Scientist: What surface does the binder cover on this flavodoxin domain-containing protein from Kandleria?

The target sequence is MNIAVVNLGKSHQIKTLADDMARQARTYMREAADFSSTEHADLLLVGFDTRFFNKKREREVFSFLSRLNREHINNVALFSVYSHSNKMMKHVVSYCQKQDLPLLRDLYSVQVSFSKELPPSVLQGGRVYVDDMVNIVNNYY

The starting minibinder, 72 residues long, is MNAEELRDLILKALRENPDISVALPVEFNGEDVAVMVRPDEPWRVMIVASGRVRRFRVEGDRLIDENGRELQ

In silico complex, binder last:
Amino acid sequence: MNIAVVNLGKSHQIKTLADDMARQARTYMREAADFSSTEHADLLLVGFDTRFFNKKREREVFSFLSRLNREHINNVALFSVYSHSNKMMKHVVSYCQKQDLPLLRDLYSVQVSFSKELPPSVLQGGRVYVDDMVNIVNNYY
Amino acid sequence: MNAEELRDLILKALRENPDISVALPVEFNGEDVAVMVRPDEPWRVMIVASGRVRRFRVEGDRLIDENGRELQ
């Protein structure tokens, strides 16, 4: 199974989460520029930070997602951090559905405080999420 | 928080997020846990602590684990 983890977020929290998820999936965290639109993935995990409402960050996420193609990407899984509102994740999910991307229903959207460190339980939840998504993809094939 | 308070928080999170998964870091019985709610059956609820995962299905206002036991 080919697994890729792309992190679109800039904060320490989303970078830590994405890096830990990538290690769980036995791969490495990548930035958007390091992921080719023709690259094959059975599971593509896409991470972003939805804290602070920001049209520019939303456009960056949509720009990346617009490059994805069902011919190369079999399943997309989303993960994010938010603080006040989960509205941006809902907008991203709606965009994925509108673009007919192969989005898995289960997401990992974490409510975090403005602290610098994610709690250990959040990292553990991320590892559980990765394993669950891998299991779904394996059972679908 | 205690089990009754956690159950109420989980039920509220399920009502507020019927179509999307969320994870909430909370303290439960003195321990840091991640509470995960999600739309997909049967295991719509997970409580994740260091070294263990508990999965629950929802029956009305009751959270029932894989062994048929209520959240305590």

Colleague: It covers the target strand from Tyr108 to Gln111, the loop before it, and helices bearing Met89 and Lys90 in one case and Ser121 through Asp132 in the other. The binder's first strand pairs with that target strand through backbone hydrogen bonds. All structures and binding effects here are computed, with nothing measured.

Scientist: What does the first change, S21D, do?

Colleague: The binder's Ser21 lies in a loop against target Leu107. With aspartate there, predicted binding is improved, and this becomes the incumbent, the design that subsequent changes build on. Asp21 adds a hydrogen bond to the Leu107 backbone. That may outweigh its proximity to the target's negative Asp106 and the loss of salt bridges to Asp106 and Arg105.

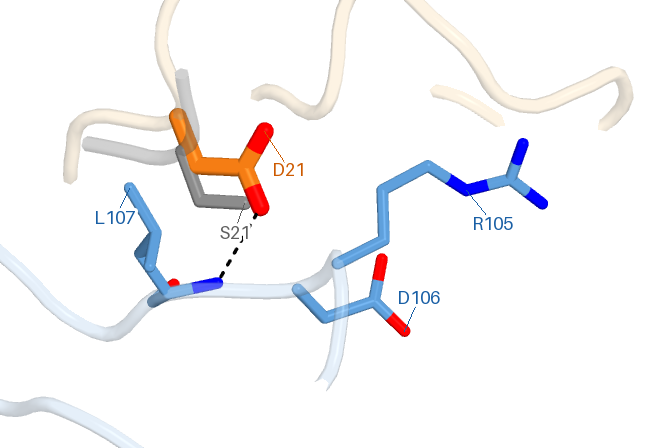
S21D beside target Arg105, Asp106 and Leu107, with the old side chain gray, the new one orange and target residues blue. Here and below, any dashes link polar atoms that lie close in one sampled model; the text follows the consensus of the predictions, so the two can differ.

Scientist: What about A34G with R38A?

Colleague: Both are on the binder's second strand, where Ala34 touches target Ser121 and Arg38 pairs with target Asp132. Predicted binding is much weaker, and the binder cannot be reliably placed. Glycine may loosen the strand while alanine removes a salt bridge, but their effects cannot be separated.

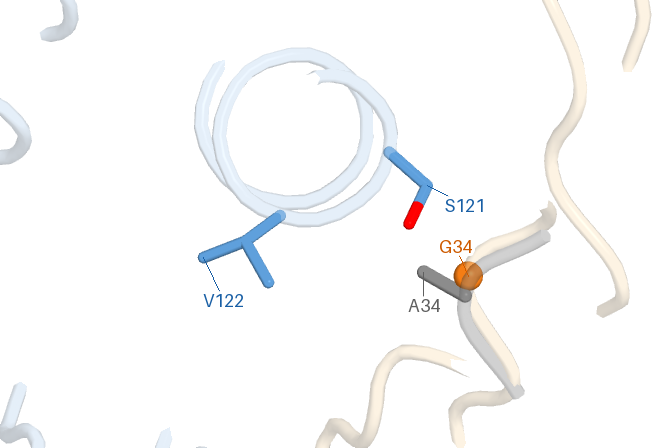
A34G overlaid on the earlier design's pose, near target Ser121 and Val122.

Scientist: And L14F with E41S?

Colleague: Leu14, in the binder's first helix, has no lasting target contact, while its loop residue Glu41 sits near target Asp106. The pair ranks higher and is carried forward. Neither new residue steadily touches the target, but binder Arg38 regains its salt bridge to Asp106. Less charge repulsion and better internal packing are both plausible reasons.

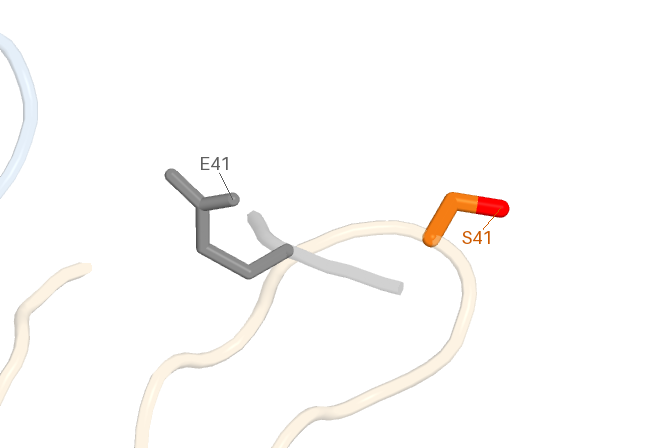
E41S with the old binder overlaid on the new pose and no target residue near enough to draw.

Scientist: How do V22N and A34L fare?

Colleague: Val22, on the binder's first strand, grazes target Tyr82, Asn86 and Ser109, and Ala34 meets target Ser121. This step is predicted to weaken binding. Asn22 hydrogen-bonds to Tyr82 and Leu34 reaches target Tyr108 and Val122, but binder Ala23 loses Tyr108. The new contacts may come at the expense of existing ones.

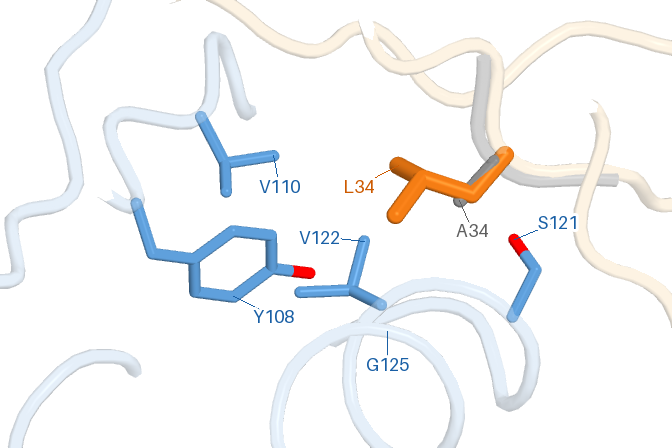
A34L among target Tyr108, Val110, Ser121, Val122 and Gly125.

Scientist: What happens with L24G?

Colleague: Leu24, also on the first strand, rests against target Gln111. Predicted binding is greatly reduced. Gly24 only brushes target Val110 and Gln111, and the preceding binder loop loses contacts with target Asn86, Met89 and Lys90. Leucine probably both supplies contact and steadies the strand.

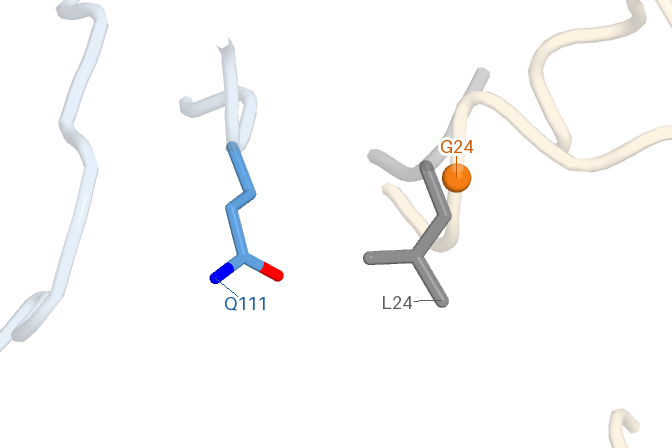
L24G beside target Gln111.

Scientist: And D19E together with A34V?

Colleague: The binder's loop residue Asp19 forms a salt bridge with target Lys90, and Ala34 touches target Ser121. Predicted binding is essentially unchanged, so the incumbent stays. Glu19 loses the bridge and Val34 keeps the Ser121 contact. The bridge seems dispensable, unless valine compensates for it.

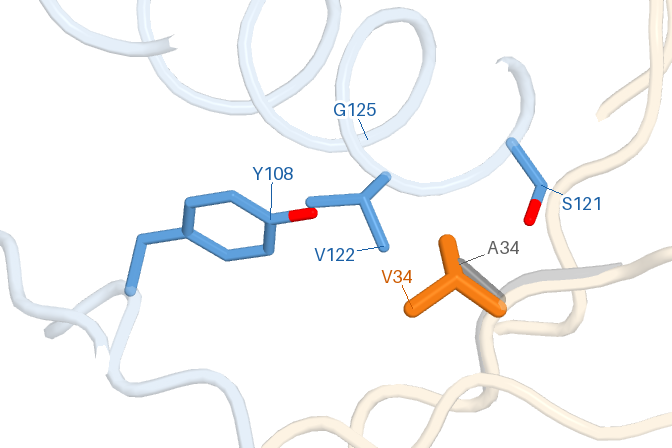
A34V with target Tyr108, Ser121, Val122 and Gly125.

Scientist: What comes of D21S with V48T?

Colleague: Asp21 bonds to the backbone of target Leu107, and Val48, on the binder's third strand, lies against target Gln124, Gly125 and Val128. The variant is inferior by the score. Ser21 trades that bond for one to target Asp106. Thr48 bonds to the target backbone at Ser121 and Gly125 but gives up Val128. Lost nonpolar contact may matter, though either change could be responsible.

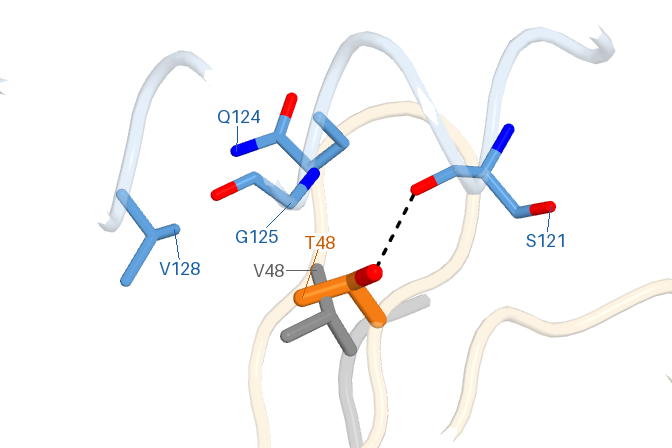
V48T against target Ser121, Gln124, Gly125 and Val128.

Scientist: What does A23M do?

Colleague: The binder's Ala23 sits against target Tyr108 and Val110, with its backbone bonded to those of Ser109 and Gln111. Methionine ranks far lower. It reaches target Val122, but the backbone bond to Gln111 disappears, as does binder Leu24's contact there. The larger side chain probably pries the paired strands apart.

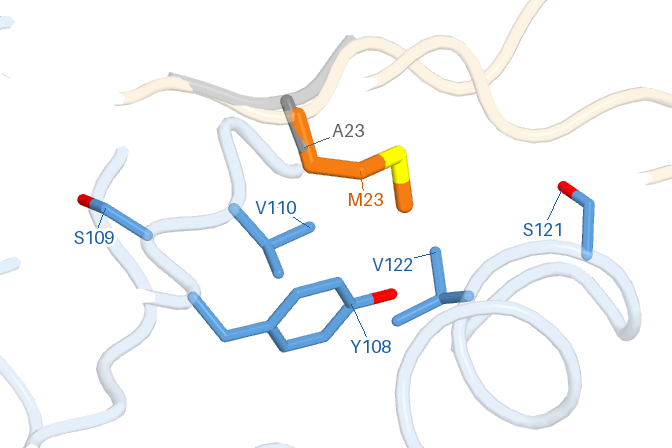
A23M among target Tyr108, Ser109, Val110, Ser121 and Val122.

Scientist: And D21S by itself?

Colleague: Asp21 holds the backbone of target Leu107, close to the like charge of Asp106. Predicted binding is weaker with serine. Ser21 again bonds to Asp106 instead, and binder Asp19 loses target Lys90. The backbone bond appears to be the more useful anchor, and this change alone could account for the result with V48T.

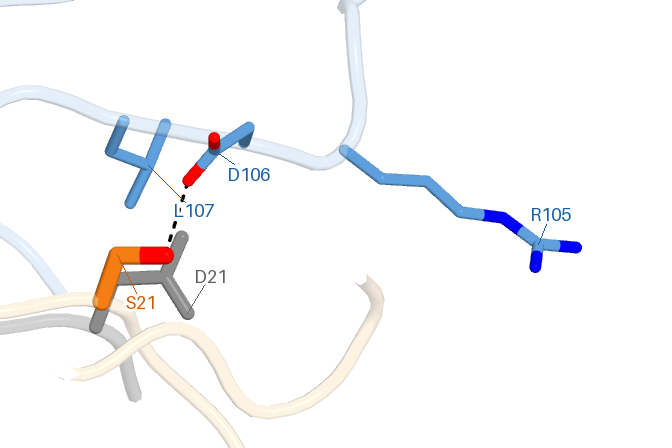
D21S near target Arg105, Asp106 and Leu107.

Scientist: How about N17D?

Colleague: Asn17, in the binder loop, hydrogen-bonds to target Asn86. Aspartate is predicted to weaken binding sharply. It makes no lasting contact, and the loop loses its hold on target Met89 and Lys90, although binder Asp40 gains a salt bridge to target Arg105. Aspartate's side chain cannot donate a hydrogen bond, which may be what this position needs.

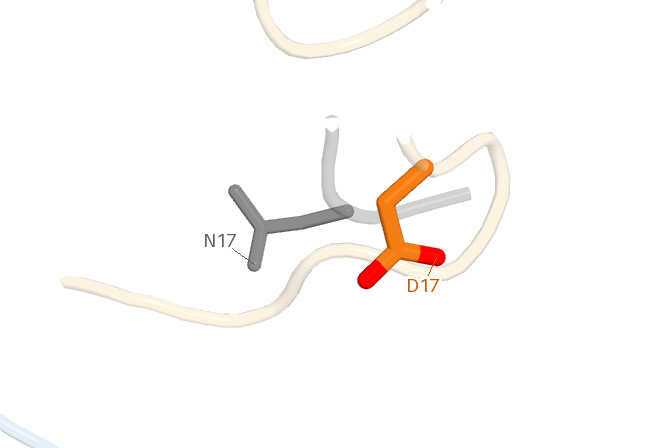
N17D with the old binder overlaid on the new pose and no target residue within drawing range.

Scientist: What if F14L accompanies D21S?

Colleague: Phe14 has no steady contact with the target, while Asp21 bonds to target Leu107. Predicted binding is much weaker. Ser21 switches to target Asp106, and the loop's polar links to target Asn86 and Lys90 go. Because the drop exceeds that of D21S alone, Phe14 seems to contribute, perhaps by supporting the loop from within the binder.

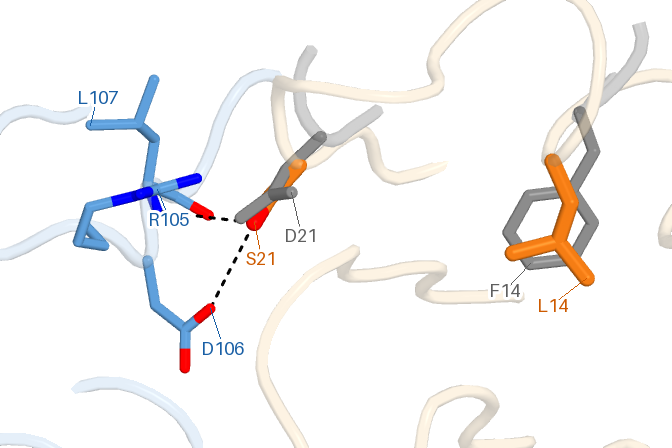
D21S and F14L, with target Arg105, Asp106 and Leu107.

Scientist: What follows from I20W and V33Y?

Colleague: The binder's loop residue Ile20 nestles among target Met89, Lys90 and Leu107, and the backbone of its second-strand Val33 bonds to target Ser121. This step ranks far lower, with no trustworthy arrangement of the complex. Either aromatic side chain may be too bulky for its site.

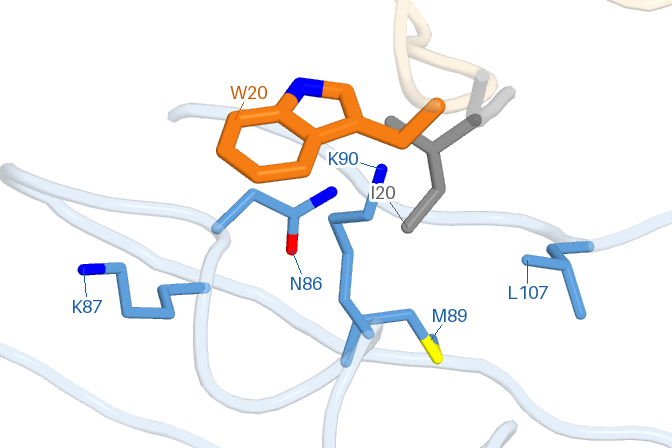
I20W with target Asn86, Lys87, Met89, Lys90 and Leu107.

Scientist: And M36Y with R44H?

Colleague: Met36, on the second strand, touches target Tyr108, and Arg44, on the third, pairs with target Asp106. Predicted binding is about the same, and neither change is kept. Tyr36 retains Tyr108 and bonds to the backbone of target Leu107, while His44 has no steady partner and some contact with target Val128 goes. Gains and losses may cancel.

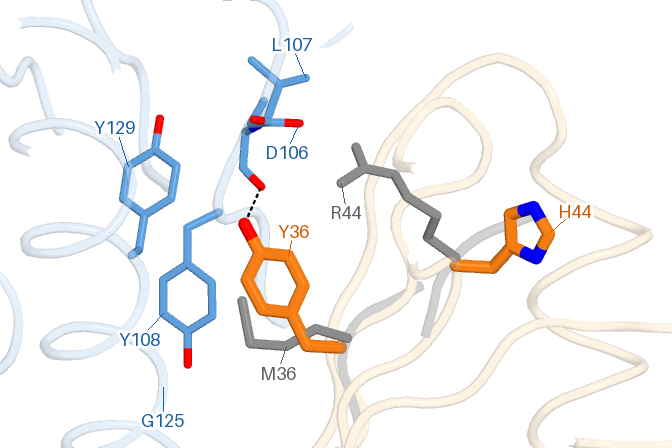
M36Y and R44H near target Asp106, Leu107, Tyr108, Gly125 and Tyr129.

Scientist: What about R38Y?

Colleague: The binder's Arg38 forms salt bridges with target Asp106 and Asp132. Tyrosine leaves predicted binding roughly unchanged, so arginine stays. Tyr38 still leans on Asp106 without either bridge, suggesting that a large neutral side chain can serve here.

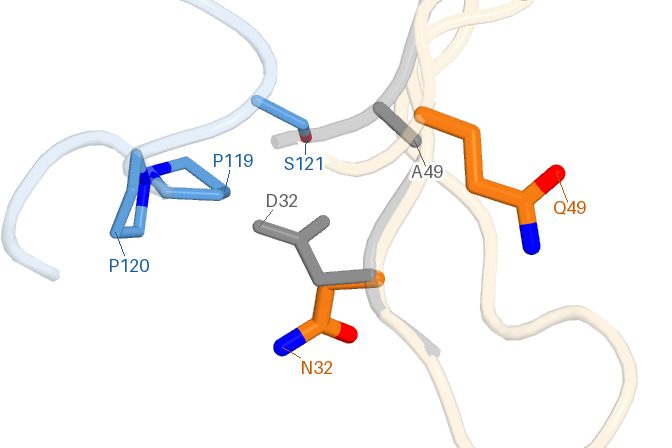
R38Y beside target Asp106, Leu107, Tyr129 and Asp132.

Scientist: How does D32N with A49Q compare?

Colleague: Asp32, on the second strand, hydrogen-bonds to the side chain and backbone of target Ser121, and third-strand Ala49 skims target Gln124. Predicted binding is reduced. Asn32 scarcely reaches Ser121, and Gln49 finds no lasting contact. A negative charge often suits the start of a helix, where Ser121 sits, but this step does not isolate that effect.

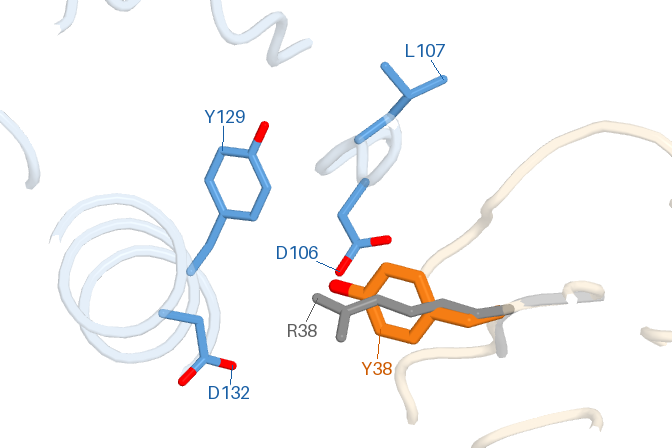
D32N and A49Q, with target Pro119, Pro120 and Ser121.

Scientist: And I20V?

Colleague: Ile20 spans target Met89, Lys90 and Leu107. Valine is inferior by the score. It keeps the first two but misses Leu107, and binder Arg55 loses its salt bridge to target Asp132. The shorter side chain probably underfills the site.

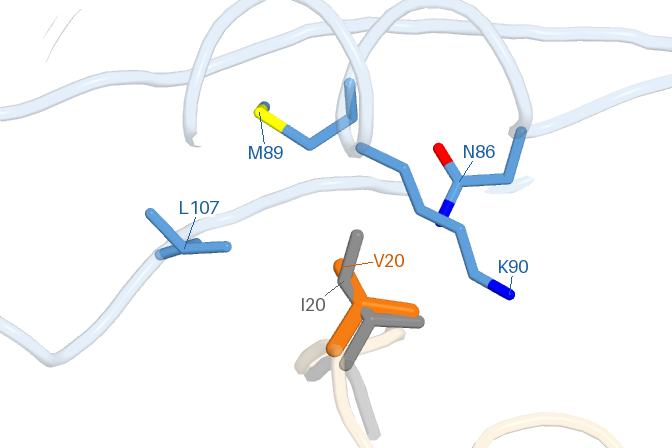
I20V among target Asn86, Met89, Lys90 and Leu107.

Scientist: What does P25F do?

Colleague: Pro25, on the binder's first strand, fits against target Pro119 and Val122. Predicted binding is far weaker, and the binder's placement becomes uncertain. No new contacts are available to explain this, though phenylalanine may crowd the site or release a backbone shape that proline holds.

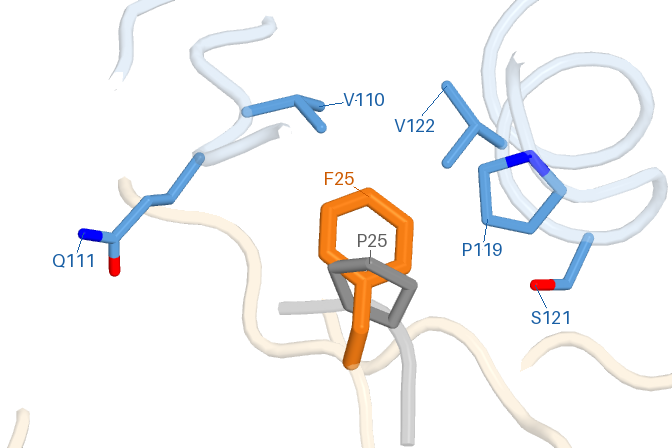
P25F with target Val110, Gln111, Pro119, Ser121 and Val122.

Scientist: Which design ranks highest overall?

Colleague: The incumbent carrying S21D, L14F and E41S. Its predicted binding is much stronger than the starting design's, and its interface is modelled with confidence.

Its sequence is MNAEELRDLILKAFRENPDIDVALPVEFNGEDVAVMVRPDSPWRVMIVASGRVRRFRVEGDRLIDENGRELQ

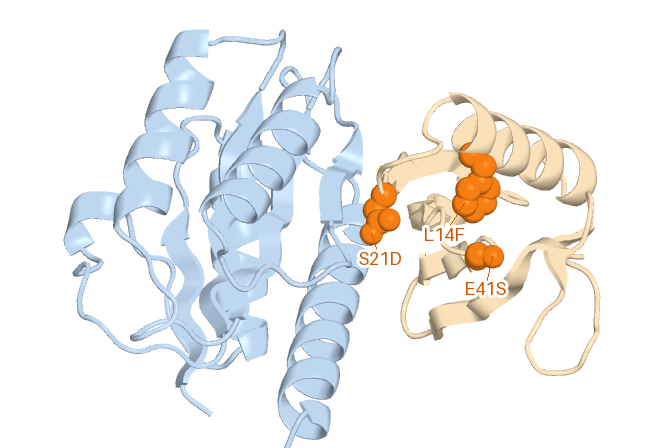
The whole final complex, with the target pale blue, the binder pale orange and side chains that differ from the start as orange spheres.

Scientist: So what does this target want from a binder?

Colleague: The predictions favor a closely paired binder strand, with small Ala23 against target Tyr108 and Val110, Leu24 against Gln111, and compact Pro25 against Pro119 and Val122. In the preceding binder loop, they favor an amide at 17 for target Asn86, isoleucine at 20 to reach from target Met89 to Leu107, and aspartate at 21 for the Leu107 backbone. Binder Phe14 appears to help indirectly.

Paired changes give more tentative support to binder Asp32 at target Ser121, nonpolar Val48 at target Val128, and a neutral residue at 41. Binder position 38 accepts arginine or tyrosine, and 19, 36 and 44 show some latitude. The predictions argue against bulk at 23 or 25, glycine at 24, aspartate at 17 and a shorter side chain at 20, and against adding contacts at the cost of the strand pairing or the loop's hold.